The target is the bacterial phosphocarrier protein HPr: MLERKITIQNKLGIHARPASLLAKEAIKFKSQCFVIKKGNKFNCKSIMSILSMGGKQGEEVSLEILGEDEREAFESLIALFESNFGE

The starting binder is a nanobody: QLQLVESGGGLVQAGGSMRLSCAASRNIHGYEVGWHRQAPGKQRELVAKILAILIDYADSVKGRFTISRDNTKNTVYLQMNSLKVEDTAVYYCAALRIRNKETYWGQGTQVTVSS

Predicted structure:
């Protein structure tokens, strides 16, 4: 299992576009992928789950990845967060 | 330590198609991979880039060029359609590691479009 704290930098937070990008990338991997906010887990492979998280600029979340391809998934999803989903 | 090898360049008539390949020496999941080109006497310019699901193109190639990646082969492709004489350049593959900003370049492959 791989885990990392991330601070959301997007001015509009994790709105529809970042949520869509995150889900579409996460679905490529076999690993379980979750964002954890205030102790609640949100499935990275579901746009609706990510939107229900409601991540705002400046909020801290954790990315949790577990599975056979967890290293590849971790590197890819972390790169999305660190690039602010291209925004 | 990351090595990039371009292939697929050559001579093609205007209106034709060509596909470039950029083979990486290892997986590139944490990298933004891009194609740049440099025509004689001009500055090197970004053509297309891909990071995970994110893709971006220069305005001059939108609708004609398609960047893609095959993670099982650690390879990024540039499909170039409807080629024009002004697309003539040396095309370079570059990989930027997002975490630390380290950049790696390939050797370049010549693309020549004749009218």
């Amino acid at each position: 299992m791989l885990e990392r704290k991330i601070t959301i930098q997007n001015k509009l937070g994790i709105h529809a576009r970042p949520a869509s990008l995150l889900a579409k990338e996460a679905i490529k991997f076999k690993s379980q992928c979750f964002v954890i906010k205030k102790g609640n887990k949100f499935n990275c492979k579901s746009i609706m789950s990510i939107l229900s998280m409601g991540g705002k600029q400046g909020e801290e979340v954790s990315l949790e990845i577990l599975g056979e391809d967890e290293r590849e998934a971790f590197e890819s999803l972390i790169a999305l967060f660190e690039s602010n989903f291209g925004e | 330590q990351l090595q990039l090898v371009e292939s697929g360049g050559g001579l093609v008539q205007a209106g034709g198609s060509m596909r470039l390949s950029c083979a990486a020496s290892r997986n590139i999941h944490g990298y933004e991979v891009g194609w740049h080109r440099q025509a004689p006497g001009k500055q090197r310019e970004l053509v297309a880039k891909i990071l995970a699901i994110l893709i971006d193109y220069a305005d001059s190639v939108k609708g004609r060029f398609t960047i893609s990646r095959d993670n099982t082969k650690n390879t990024v492709y540039l499909q170039m359609n409807s080629l024009k004489v002004e697309d003539t350049a040396v095309y370079y593959c570059a990989a930027l590691r997002i975490r630390n900003k380290e950049t790696y370049w390939g050797q370049g492959t010549q693309v020549t479009v004749s009218s």

The site is a largely helical face of HPr, where nonpolar side chains lie among acidic ones. In the binder's CDR2 loop, A52, I53 and L54 cover target L21, E25, L80 and F85. H29 in CDR1 rests against target F29, E72 and S76, and R99 in CDR3 lies near target R4. Residues are numbered sequentially along each chain, not by an antibody scheme.

All structures and effects of substitutions are inferred from a model's predictions, not measured. Each design is built on and compared with the reference, the best sequence so far.

The first design carries A52L and is a far poorer predicted binder than the starting nanobody. Alanine at this CDR2 position fits against target E25 and L80, whereas with leucine the model finds no reliable binding arrangement. A space that suits a methyl group probably cannot take three more carbons, and alanine stays.

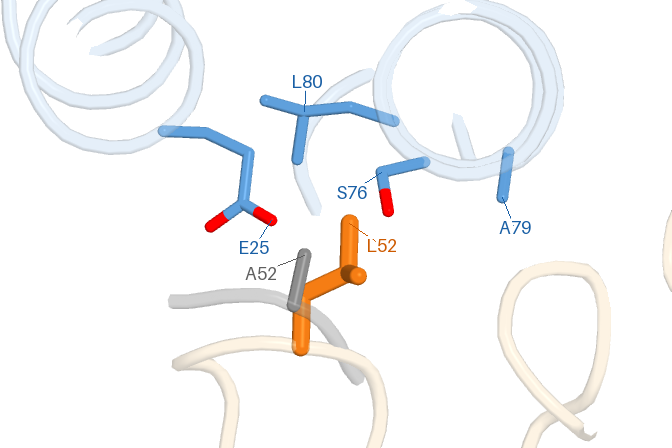
A52L beside target E25, S76, A79 and L80, with the old side chain in gray, the new one in orange and target residues in blue. Each close-up shows one of several predicted models, with close polar atoms joined by dashes; the text goes by what most predictions agree on, which may be fewer bonds.

With L54I, also in CDR2, predicted affinity is essentially unchanged. Isoleucine touches the same target residues as leucine, L21, L80 and F85, and binder I98 gains a contact with target E82. This hydrophobic patch seems to accept either isomer. The starting sequence remains the reference.

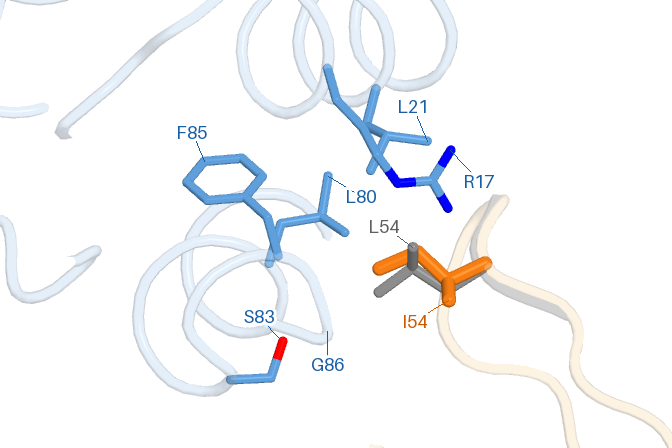
L54I among target L21, L80 and F85.

G30V+R99G makes the nanobody much less likely to bind, by the model. In the reference, G30 in CDR1 only grazes target E75 and A79, and R99 sits near the like charge of target R4. The variant cannot be placed with confidence. Valine may crowd the helix, or glycine may loosen CDR3, but the two effects cannot be separated, and neither substitution is kept.

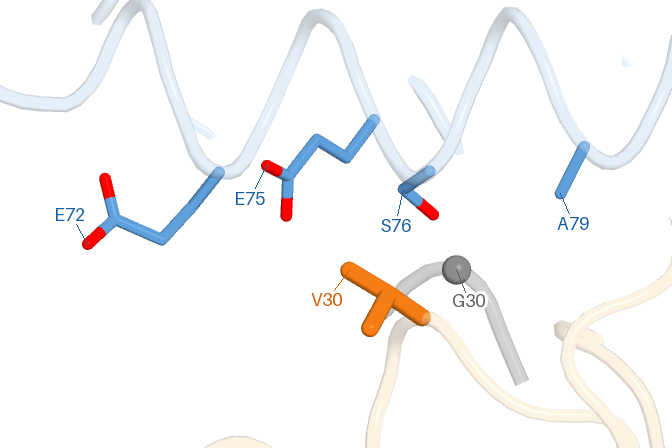
G30V near target E72, E75, S76 and A79.

I53V gives a better predicted binder. Isoleucine lies against target L21 and makes a backbone hydrogen bond to target E25. Valine keeps both interactions and also nestles against target K24 and E25, while binder I98 picks up target E82. Being one carbon smaller but still beta-branched, valine may let CDR2 settle closer to the helix. This design becomes the reference.

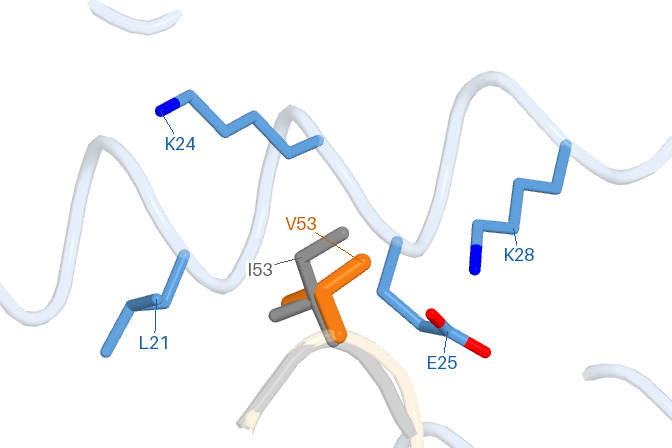
I53V alongside target L21, K24, E25 and K28.

Next comes L51S, and predicted affinity decreases sharply. L51 in CDR2 makes only glancing contact with target A79, L80 and S83, yet the serine variant has no dependable modelled complex. Such light contacts do not explain so large a loss; the leucine may support the loop's shape or shield neighboring nonpolar surface. It is retained.

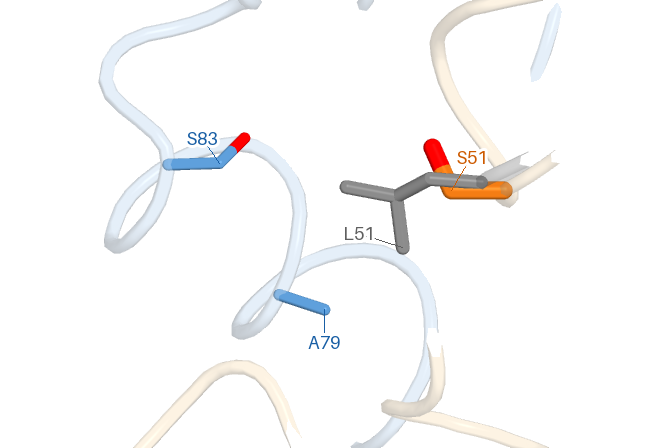
L51S, laid onto the reference pose, near target A79 and S83.

The pair N27K+L54F is a much poorer predicted binder. N27 in CDR1 just brushes target E75, while L54 sits among target L21, L80 and F85, and after the changes the model settles on no clear placement. A rigid aromatic ring could be too large for the patch, although the lysine may also contribute. The reference stands.

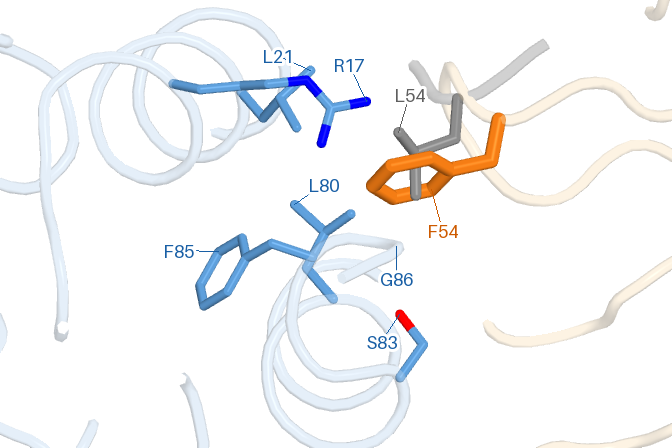
L54F with target L21, L80 and F85 around it.

With H29Y+A52H, predicted affinity decreases. Binder H29 contacts target F29 and E72, whereas tyrosine here contacts target E72 and E75. Histidine at 52 keeps target E25 but trades target L80 for S76, to which it hydrogen-bonds. Elsewhere, binder V53 reaches target L80, and binder I98 moves from target A79 to S83. The interface appears to shift, and the new hydrogen bond does not bring a net gain. Neither substitution can be blamed alone, and the pair is set aside.

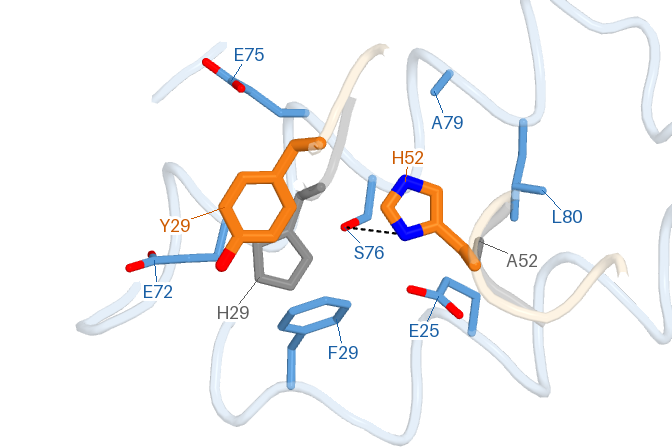
H29Y+A52H facing target E25, F29, E72, E75, S76 and L80.

By the model, G30I+L54E is far less likely to bind. The light touch of G30 on target E75 and A79 and the packing of L54 give way to an uncertain complex. Either change could be costly: isoleucine adds bulk where there was no side chain, and glutamate brings a charge to the nonpolar target residues L21, L80 and F85. Both are dropped.

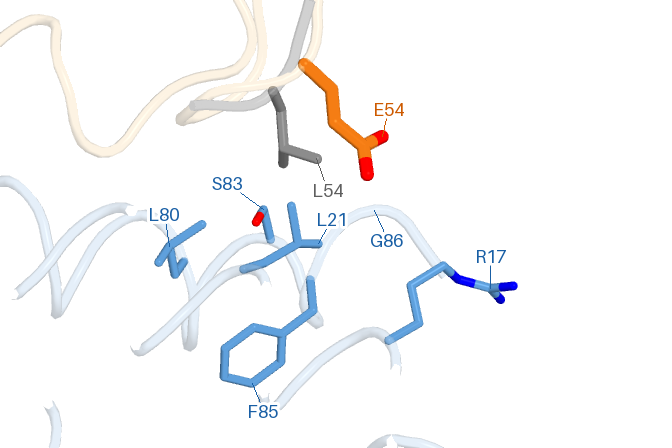
L54E beside target R17, L21, L80 and F85.

N27K+L54W lowers predicted affinity steeply. No credible arrangement replaces the one in which N27 skims target E75 and L54 fills the hydrophobic patch. Tryptophan is bulkier still than phenylalanine, so crowding is plausible, but both aromatic designs share N27K and neither isolates the cause. The reference is unchanged.

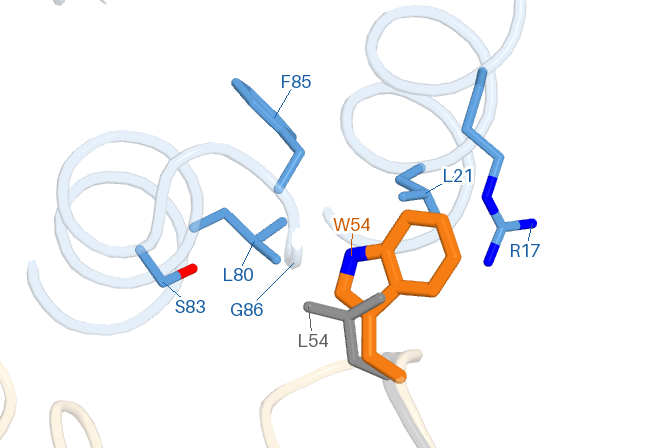
L54W, superimposed on the reference pose, among target L21, L80 and F85.

I28L+L54I is more likely to bind, by the model. Position 28 in CDR1 has no lasting target contact with either side chain, and I54 meets target L21, L80 and F85 just as leucine does, so the contacts do not explain the gain. L54I alone was neutral in the starting sequence, which hints at an indirect effect of L28 or at a benefit of the combination. Both join V53 in the new reference.

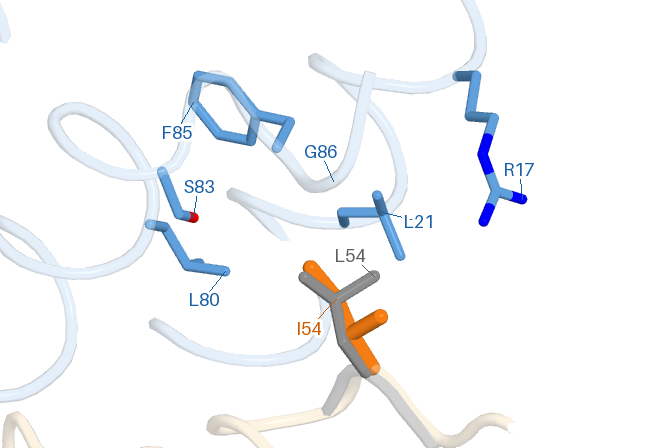
L54I against target L21, L80 and F85, with S83 nearby.

V53I+R99G produces a far poorer predicted binder. In the reference, V53 fits against target L21, K24 and E25, and R99 now forms a salt bridge with target E75 while remaining near target R4. The model cannot dock the variant reliably. It undoes an earlier gain and removes a charged side chain that has a partner, so both changes may contribute. Neither is carried forward.

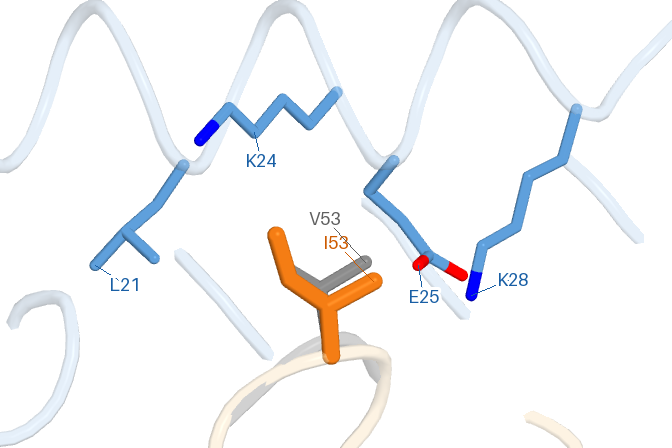
V53I next to target L21, K24, E25 and K28.

H29D causes a large decrease in predicted affinity. Histidine lies against target F29 and E72; aspartate loses both contacts and ends up near the like charge of target E25. A short, negative side chain seems badly matched to a spot that offers an aromatic ring amid glutamates. The reference keeps histidine.

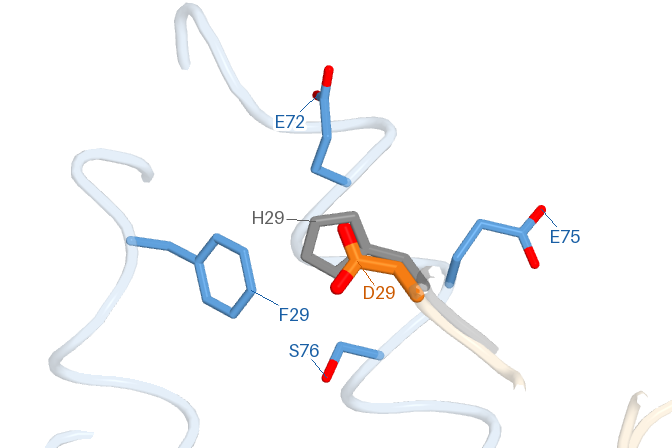
H29D near target F29, E72, E75 and S76.

With D56N+R97Y, predicted affinity increases. Position 56 in CDR2 makes no consistent target contact before or after. R97 in CDR3 has none either, but tyrosine there leans on target E75 and hydrogen-bonds to it, and binder R99 gains a contact with target I78. The new contacts make tyrosine the likelier contributor, though removing a negative charge at 56 could also help near an acidic surface. Both enter the reference.

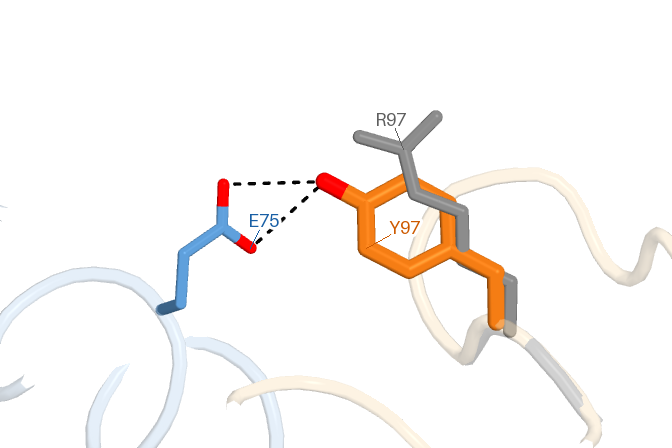
R97Y beside target E75.

R99D is less likely to bind, according to the model. Arginine pairs with target E75 and lies along target I78, despite the nearby positive charge of target R4. Aspartate forms a salt bridge with that R4, but gives up both arginine contacts and approaches the negative target E82; binder Y97 also stops packing against target E75. Relieving one repulsion apparently costs more than it returns, so arginine stays.

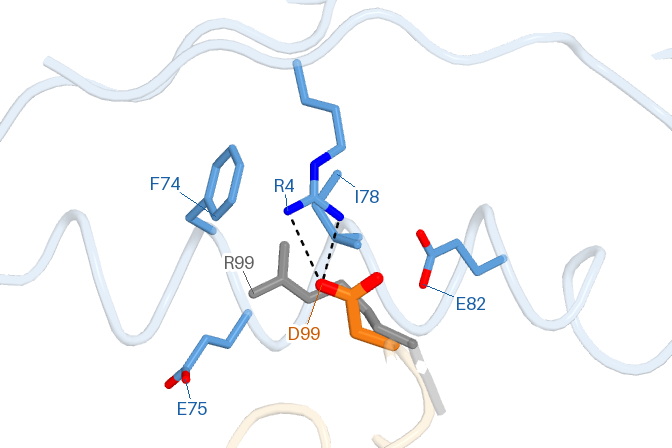
R99D among target R4, E75, I78 and E82.

I54W is a much poorer predicted binder. The contacts of isoleucine with target L21, L80 and F85 give way to a complex the model cannot resolve. This time tryptophan is the only change, so it is enough to cause the loss without N27K. The patch probably limits size as well as favoring nonpolar groups, and I54 is retained.

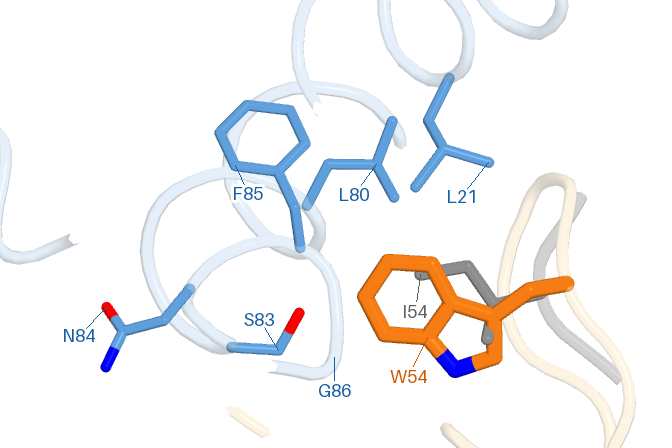
I54W, overlaid on the reference pose, with target L21, L80 and F85.

E102K leaves predicted affinity about where it is. Neither glutamate nor lysine at this CDR3 position holds a contact with HPr. Even a full charge reversal seems to matter little this far from a partner, and the substitution is not adopted.

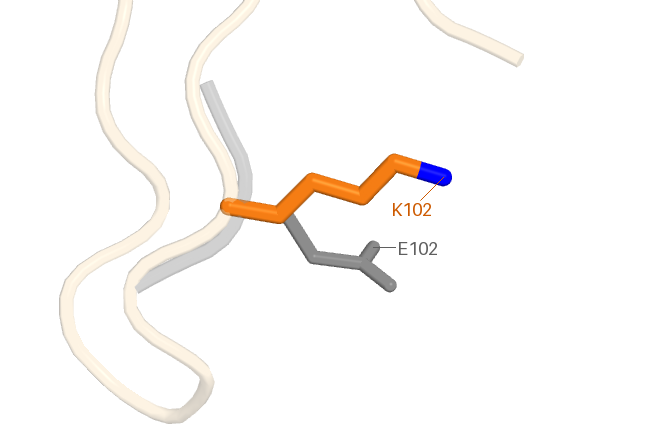
E102K, with no target residue close enough to be drawn.

For V53I+I54F, the model makes binding far less likely. In the reference, these neighbors share target L21, with V53 extending to target K24 and E25 and I54 to target L80 and F85. Enlarging both leaves no trustworthy placement. Overfilling would fit the earlier results, although phenylalanine at 54 has not been tested alone. The reference holds.

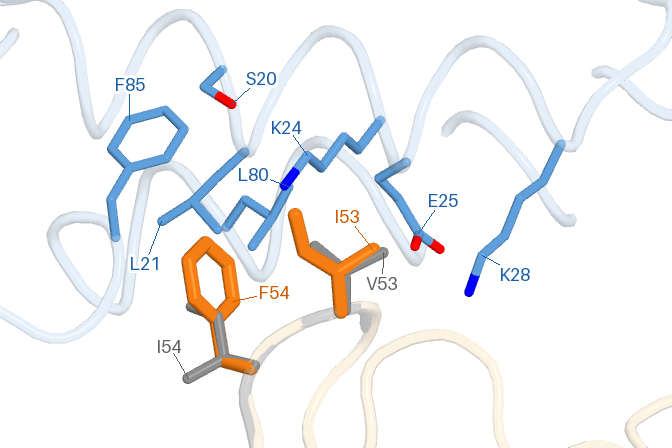
V53I+I54F, laid onto the reference pose, against target L21, K24, E25, L80 and F85.

H29Y on its own yields a better predicted binder. Tyrosine contacts target F29 and E72, as histidine does, so the partners alone do not explain the gain; its larger ring may cover them more fully. The earlier loss with H29Y+A52H now points toward the histidine at 52, though the surrounding sequence has changed too. This design becomes the reference.

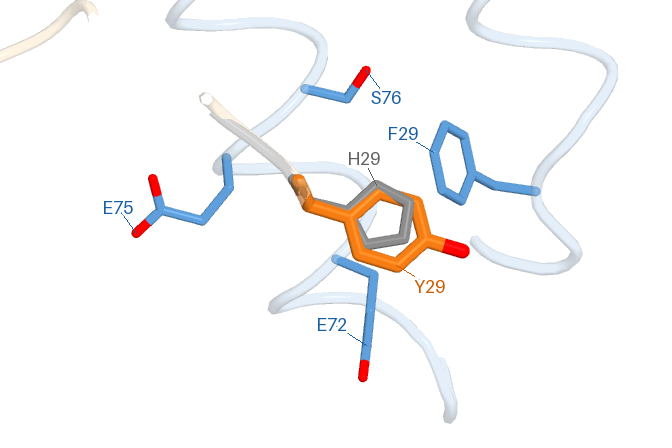
H29Y beside target F29, E72, E75 and S76.

The best design overall carries I28L+H29Y+I53V+L54I+D56N+R97Y and is a far better predicted binder than the starting nanobody, with a confidently modelled interface.

Its sequence is: QLQLVESGGGLVQAGGSMRLSCAASRNLYGYEVGWHRQAPGKQRELVAKILAVIINYADSVKGRFTISRDNTKNTVYLQMNSLKVEDTAVYYCAALYIRNKETYWGQGTQVTVSS

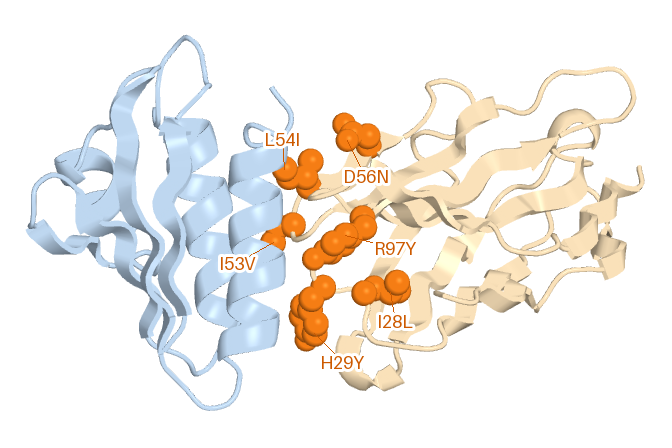
The whole final complex, with HPr in pale blue, the nanobody in pale orange and the side chains that differ from the start as orange spheres.

Against this face of HPr, the predictions favor a compact, nonpolar CDR2. That means alanine at 52 against target E25 and L80, valine at 53 with its backbone hydrogen bond to target E25, and isoleucine or leucine at 54 on target L21, L80 and F85. Leucine at 51 is worth keeping despite its light contacts. In CDR1, they favor a ring at 29, preferably tyrosine, over target F29 and E72. In CDR3, Y97 and R99 engage target E75 through a hydrogen bond and a salt bridge, while I98 covers target A79 and E82. Binder L28 and N56 come with improved designs, but their separate value is unknown.

The predictions disfavor extra bulk at 52, tryptophan at 54, serine at 51 and aspartate at 29 or 99. Branched side chains at 30, phenylalanine or glutamate at 54, lysine at 27 and glycine at 99 appear only in poorer pairs, so the case against each is less direct. Overall, the model prefers close-fitting aliphatic side chains on the hydrophobic patch, with aromatic or positive ones along the acidic helix beside it.